# A nanobody against DinB: the interface, substitution by substitution

The target is the damage-inducible protein DinB from Bacteroidota, possibly a single domain of it.

Target sequence: MHLQNLTTRFIRYNLWANERLASWLMTVDRNILYEKTGSSFGTIDRTLQHMLSAQIYWLTLFTKGQITEFSQPIRENAVDQIIADLIISSQQLIDGLSVLNEQQLTERIKVSDSTQSRYEYILHIVNHGSYHRGQVVTMCRALGITGEIPVTDYDAYLWWIENM

Starting nanobody: DVQLQASGGGSVQAGGSLRLSCVASQNIPRNFIVGWYRQVPGSQRERVALIVRDVANYAGSVEGRFTISRDNAKNSIYLQMNNLKPEDSAVYYCRALGLNDYWGQGTQVTVSS

Predicted structure:
Amino acid sequence: MHLQNLTTRFIRYNLWANERLASWLMTVDRNILYEKTGSSFGTIDRTLQHMLSAQIYWLTLFTKGQITEFSQPIRENAVDQIIADLIISSQQLIDGLSVLNEQQLTERIKVSDSTQSRYEYILHIVNHGSYHRGQVVTMCRALGITGEIPVTDYDAYLWWIENM
Amino acid sequence: DVQLQASGGGSVQAGGSLRLSCVASQNIPRNFIVGWYRQVPGSQRERVALIVRDVANYAGSVEGRFTISRDNAKNSIYLQMNNLKPEDSAVYYCRALGLNDYWGQGTQVTVSS
């Protein structure tokens, strides 16, 4: 398996998973997305904002050649804008990262206090998304949302692409 | 099963306007994310515009020139395209994303210089 094919498939999964979560969140009463929980970010919308901020950070770093801190945080937006931007930034990550060749993917780069191959940071981007999608589902359940929540597991994505 | 039918494409000279329509076979709930995408041969589909509830979002290349709207009473999604450029030539697809992901079959837009 070529590293480029692996990383491209994984970053495409990230979009697919975010779109499924987003479409499901649109069925949830909007007020619930602002309800306080015992989570690290307090609410679902703040968790989504964190996911968005992280995606924009990595997108900016990889596509503009700059290392950026969150020294100017993204302005607080209504949750619908956050959802739209999460989808948009997920597609932009595909566009920017799927063009990296094997040599670029294996090149080690310094980001903050860490030095890792680019492909490791791509794995982090997608893993970070999965981590917080799990938190969002848990917060929804804690706030009393019942019924089926769309499966966003990576193997569900693999089944989906084979059965399209 | 929702079927989306896109129409309103055609040929136009640069600077012209077109209005695309997308009619759904049944009601598109307001909580669906709706949009327009476009594709030229050999490329991936690219986002043109999205609506998330009341929030419209545009690709930078079309912002200020294109307007997305929806009319839930008519089960329709629209794309008003003004000041068209040759690089806008593509097949345009409407999309309705909810628990299922529905795509129209596309309508060709050709902009001549």

The starting design sits against a helical face of the target. Its CDR1 and CDR2 residues Asn31, Ile33 and Val52 gather around target Met26, while Arg53 and Val55 reach target Asp80. Binder Arg47, Leu50 and Asn57 lie along target Ile87 and Ile88, and CDR3 meets target Glu19 and Ser23. Numbering is sequential along each chain, not an antibody scheme.

All structures and outcomes here are computed predictions, and no binding has been measured. Each mutant is built on the running best, initially the starting design, and compared with it.

## The charged contacts and the CDR2 edge

The first mutant is p.Arg53Lys. Binder Arg53 forms a salt bridge with target Asp80, hydrogen-bonds to the backbone of Met26, and lies against Met26 and the like-charged target Arg30. The mutant underperforms badly in silico. No reliable pose emerges, so positive charge alone does not seem to reproduce what arginine does here.

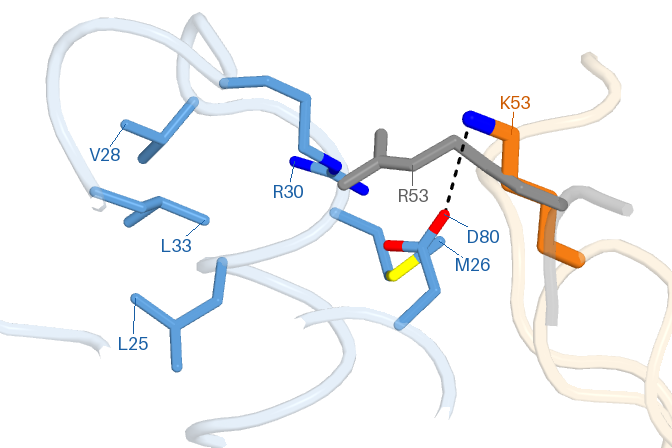
The p.Arg53Lys substitution near target Met26, Arg30 and Asp80, with the old side chain in gray, the new one in orange and target residues in blue. Only one of the repeated predictions is pictured each time, with dashes for its possible hydrogen bonds; the text counts only contacts that most of the models share.

In CDR3, p.Arg95Lys replaces the salt-bridge partner of target Glu19. It is predicted to be severely damaging, and the nanobody cannot be placed with confidence. Lysine is shorter and lacks the flat guanidinium group that can engage both oxygens of a carboxylate, which may account for the loss.

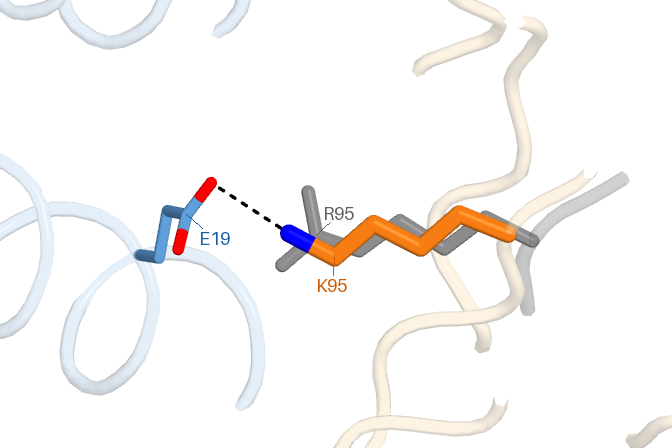
The p.Arg95Lys substitution beside target Glu19.

The double mutant p.Arg53Lys + p.Val55Gly alters the bridge to target Asp80 along with a valine that rests on Asp80 and Gln81. It is inferior by the score. The nanobody adopts a different pose, with Lys53 against target Glu19 and Gly55 making no stable contact. This pair apparently cannot hold CDR2 in its original place.

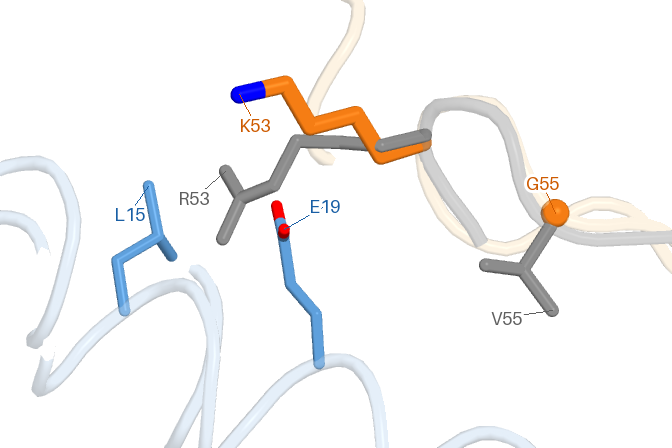
The p.Arg53Lys + p.Val55Gly substitutions with target Leu15 and Glu19, the old binder superimposed on the new pose.

With p.Leu50Arg, a charge replaces the leucine that touches target Ile87. The mutant is far inferior by the score and has no dependable pose. A long, charged side chain is probably a poor partner for this nonpolar stretch of helix.

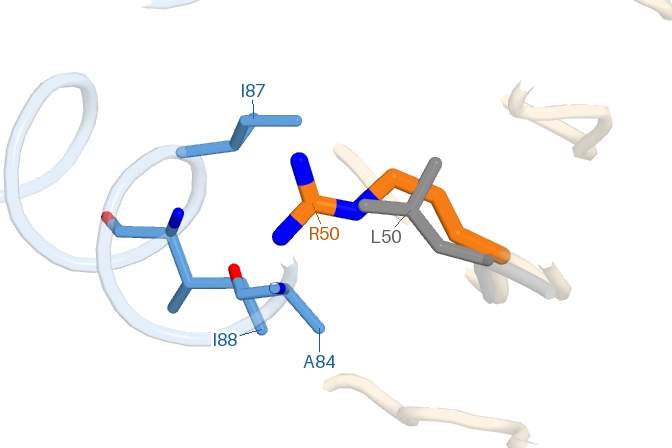
The p.Leu50Arg substitution near target Ala84, Ile87 and Ile88, the mutant superimposed on the earlier design's pose.

## The loops around target Met26 and Ser23

The CDR1 substitution p.Pro29Gly changes a residue with no lasting target contact. It outperforms the starting design by a wide margin in silico and becomes the running best. Gly29 makes no steady contact either, and the only addition, binder Asp101 approaching the like-charged target Glu19, does not explain the gain. Exchanging rigid proline for flexible glycine may let the loop settle more comfortably.

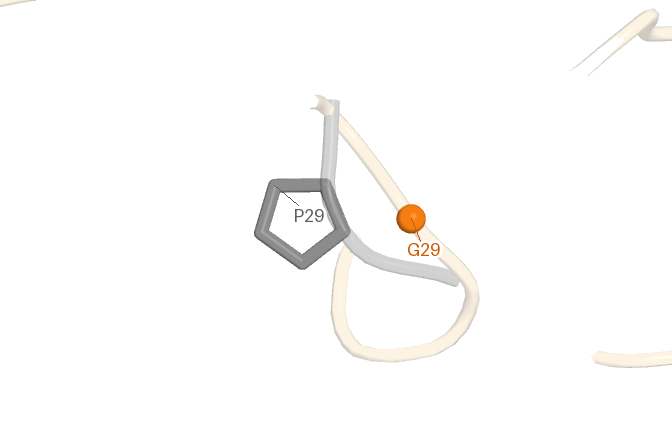
The p.Pro29Gly substitution, with no target residue close enough to be drawn.

Next comes p.Arg53Tyr + p.Val55Ile. In the running best, Arg53 bridges to target Asp80 and hydrogen-bonds to the backbone of Leu25, Met26 and Val28, while Val55 rests on Asp80 and Gln81. The pair is predicted to be damaging. Tyr53 lies against target Met26, Asp80 and Ile83 without those polar bonds, and Ile55 extends to Ala84. Binder Asp101 gains a salt bridge with target Arg20, but Ile33, Arg47 and Val52 each give up some packing. The bulkier pair may disturb how its neighbors sit.

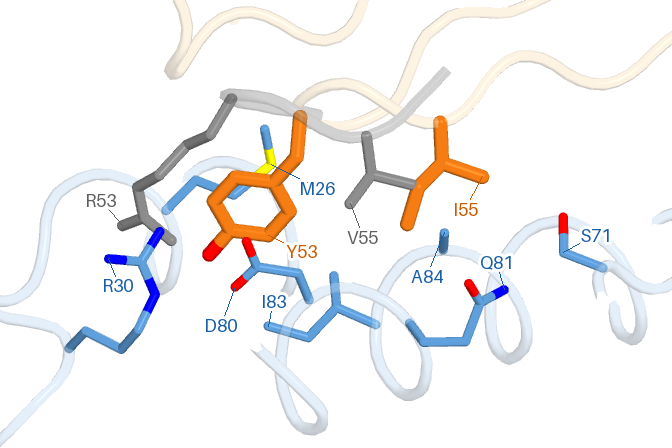
The p.Arg53Tyr + p.Val55Ile substitutions near target Met26, Asp80, Gln81, Ile83 and Ala84.

In p.Asn31Arg + p.Gly98Lys, long basic side chains replace an asparagine touching target Met26 and a glycine whose backbone hydrogen-bonds to target Ser23. The result is much inferior by the score. Arg31 touches target Thr27 instead of Met26, Lys98 keeps the backbone bond, and binder Asp54 comes near the like-charged target Asp80. Either substitution, or both, could be responsible.

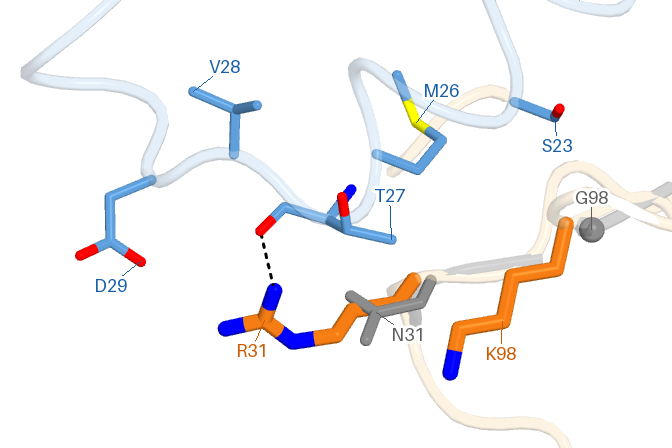
The p.Asn31Arg + p.Gly98Lys substitutions near target Ser23, Met26 and Thr27.

The mutant p.Arg30Asp + p.Asn31Gly reverses the charge of binder Arg30, which lies near the target's own Arg30, and removes the side chain touching target Met26. It is predicted to be tolerated, with about the same score, and is not carried forward. Asp30 only grazes target Met26 and forms no salt bridge, Gly31 brushes Ser23 and Met26, and binder Leu50 picks up target Ala84. Either these side chains matter little, or relief from repulsion offsets lost packing.

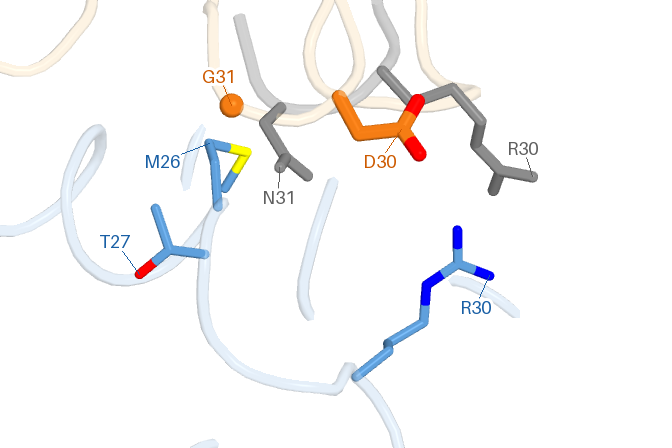
The p.Arg30Asp + p.Asn31Gly substitutions near target Met26, Thr27 and Arg30.

On its own, p.Gly98Val adds a branched side chain where the binder backbone bonds to target Ser23. It underperforms heavily in silico. The hydrogen bond survives and binder Asp101 moves away from target Glu19, so the contacts offer no explanation. The loop may need a backbone shape or a close approach that glycine best allows.

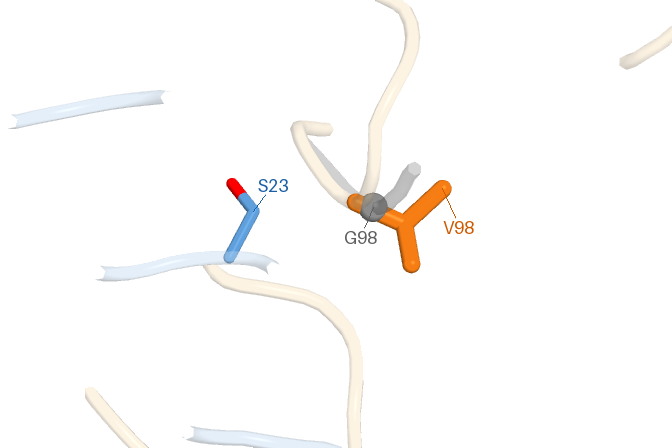
The p.Gly98Val substitution beside target Ser23.

## CDR2 and the hydrophobic center

The substitution p.Ala56Ile enlarges a CDR2 residue that has no consistent contact with the target. This mutant is superior by the score and takes over as the running best, alongside Gly29. Ile56 has no steady target contact itself, but binder Ile33 now reaches target Ile87. The benefit is probably indirect, perhaps through packing within the nanobody.

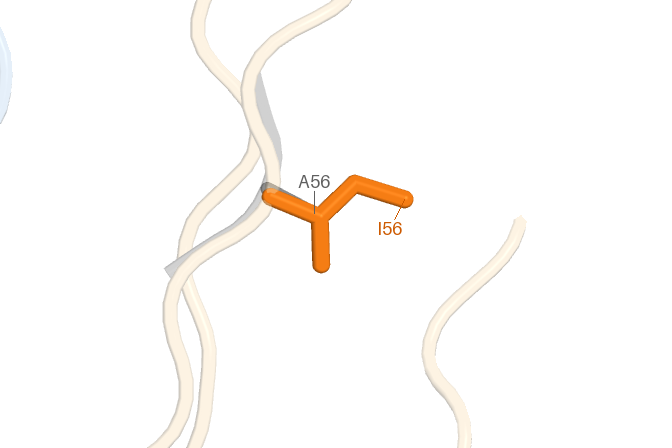
The p.Ala56Ile substitution, with no target residue near enough to appear.

The pair p.Ile33Tyr + p.Val52Leu enlarges two central residues. Ile33 touches target Ala22, Met26 and Ile87, and Val52 sits among Met26, Asp80, Ile83 and Ala84. The prediction is strongly damaging, with no trustworthy pose. This center probably lacks room for the added bulk, although the two substitutions cannot be judged separately.

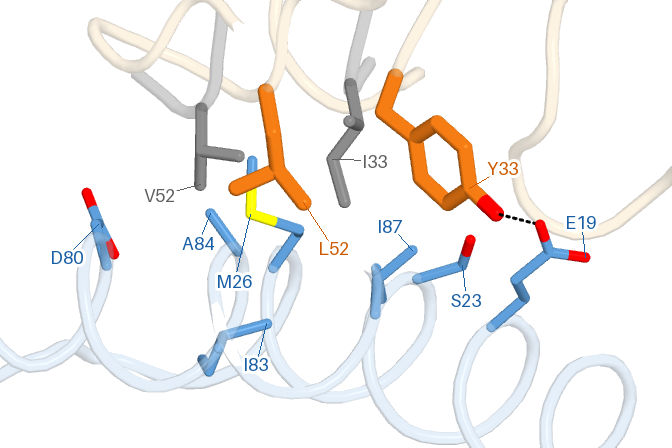
The p.Ile33Tyr + p.Val52Leu substitutions near target Met26, Asp80, Ile83, Ala84 and Ile87.

With p.Val55Leu, the side chain resting on target Asp80 and Gln81 grows by one carbon. The mutant falls far below the running best in silico. Leu55 keeps both partners and Arg53 adds bonds to the target backbone, but binder Ile33 loses target Ile87, binder Leu50 loses target Ile88, and the two Arg30 residues draw close. The longer side chain may lever the nanobody away from the hydrophobic patch.

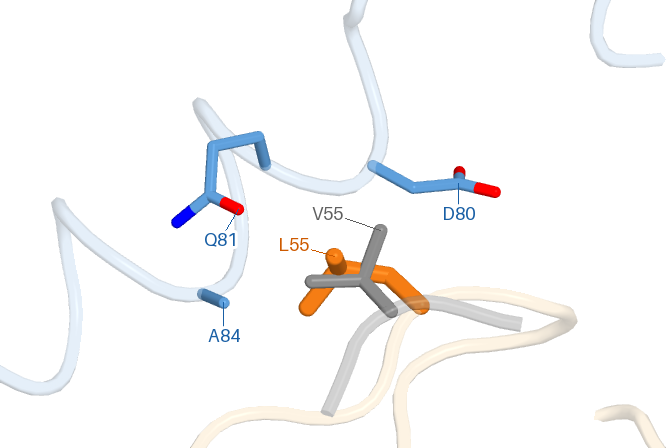
The p.Val55Leu substitution near target Asp80, Gln81 and Ala84.

## The flanks at target Glu19, Ser23 and Asp80

In CDR3, p.Leu97Ile reshapes a side chain that lies against target Glu19 and Ser23. Its score is markedly inferior. Ile97 only skims those residues, which suggests that branching closer to the backbone spoils a fit that leucine achieves at the same size.

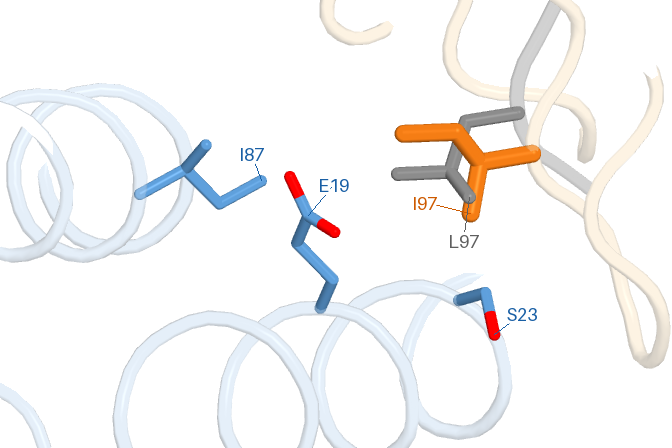
The p.Leu97Ile substitution near target Glu19, Ser23 and Ile87.

The mutant p.Arg53Tyr + p.Asn57Asp changes Arg53, now bonded to the backbone of target Met26 and touching Arg30 and Asp80, and Asn57, which touches target Ile88. It is predicted to be highly damaging. The pose shifts, with Tyr53 against target Met26, Asp80 and Ile83 and Asp57 still on Ile88. Binder Arg47 leaves Ile88 for target Gln91 and a salt bridge with Asp95, while binder Ile33 loses Ala22 and Ile87. The new bridge apparently does not make up for the lost packing.

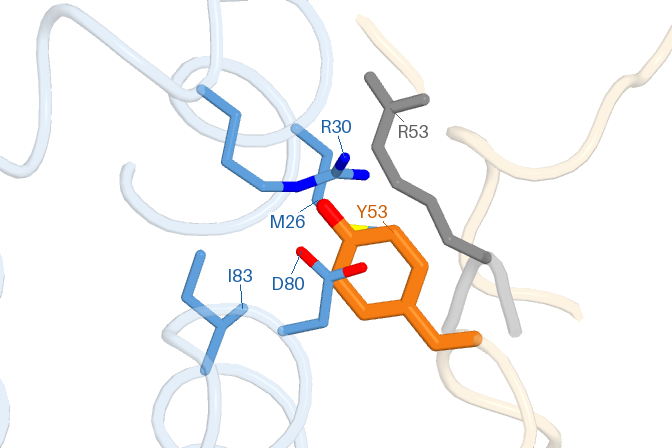
The p.Arg53Tyr substitution near target Met26, Arg30, Asp80 and Ile83.

In p.Gly98Tyr + p.Leu99Thr, the changes fall on the glycine bonded to target Ser23 and a leucine that only brushes that serine. The pair underperforms in silico. Tyr98 keeps the backbone bond and reaches target Thr27, Thr99 has no stable contact, and the two Arg30 residues approach each other. The result fits a preference for glycine at 98, though Thr99 may contribute.

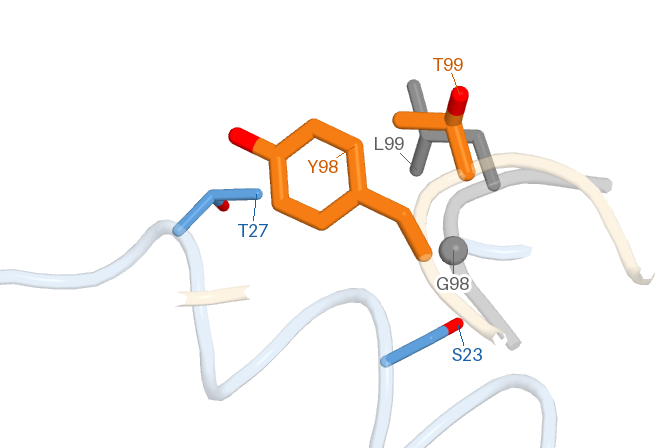
The p.Gly98Tyr + p.Leu99Thr substitutions near target Ser23 and Thr27.

The combination p.Arg53Gly + p.Val55Ala shrinks the arginine lying across target Met26, Arg30 and Asp80 and the valine on Asp80 and Gln81. It is predicted to be advantageous and becomes the running best. Gly53 lightly touches Met26 and Asp80, and Ala55 keeps valine's partners. Binder Asp54 gains a backbone hydrogen bond to target Asp80, despite their like charges, and binder Asn57 bonds to target Gln81, although Ile33 loses target Ile87. Smaller side chains may let the loop lie closer to the helix, with neither substitution separable from the other. Arginine at 53 is thus dispensable in this pairing, even though the lysine and tyrosine mutants fare poorly.

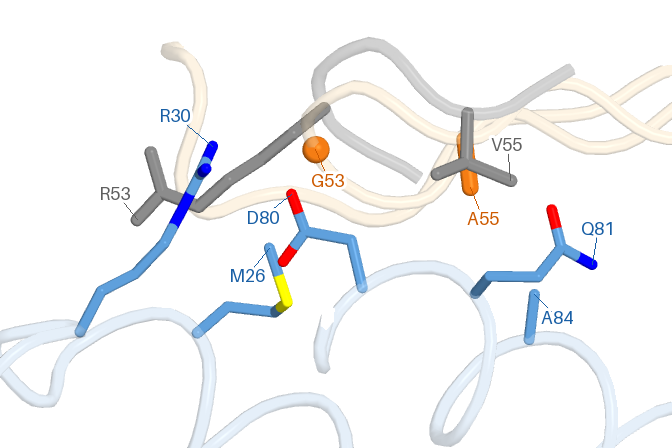
The p.Arg53Gly + p.Val55Ala substitutions near target Met26, Arg30, Asp80, Gln81 and Ala84.

## The complex as a whole

The best design overall carries p.Pro29Gly + p.Arg53Gly + p.Val55Ala + p.Ala56Ile. It far outperforms the start in silico, and its interface is predicted with confidence.

Final nanobody: DVQLQASGGGSVQAGGSLRLSCVASQNIGRNFIVGWYRQVPGSQRERVALIVGDAINYAGSVEGRFTISRDNAKNSIYLQMNNLKPEDSAVYYCRALGLNDYWGQGTQVTVSS

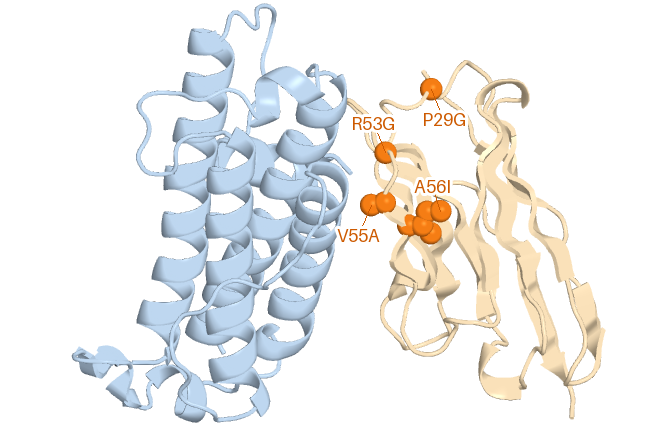
The final complex, with the target in pale blue, the binder in pale orange and the side chains that differ from the start as orange spheres.

## What the target asks of a binder

The predictions favor a compact hydrophobic center, with binder Ile33 and Val52 around target Met26 and binder Leu50 beside target Ile87 and Ile88. In CDR3 they favor Arg95 for the salt bridge with target Glu19, Leu97 packed beside it, and Gly98 with its backbone bonded to target Ser23.

Facing target Asp80 and Gln81, they favor small residues at binder 53 and 55 together. In that arrangement binder Asp54 forms a salt bridge with target Arg30, and binder Asn57 hydrogen-bonds to target Gln81. Away from direct contact, Gly29 and Ile56 are each preferred, while binder positions 30 and 31 tolerate a joint change to aspartate and glycine.

The predictions argue against arginine at 50, enlarging 33 and 52 together, extra bulk at 55 or 98, and the tested lysine and tyrosine variants at 53. Even conservative exchanges, such as lysine at 95 or isoleucine at 97, are disfavored, so side-chain shape appears to matter here as well as charge and hydrophobicity.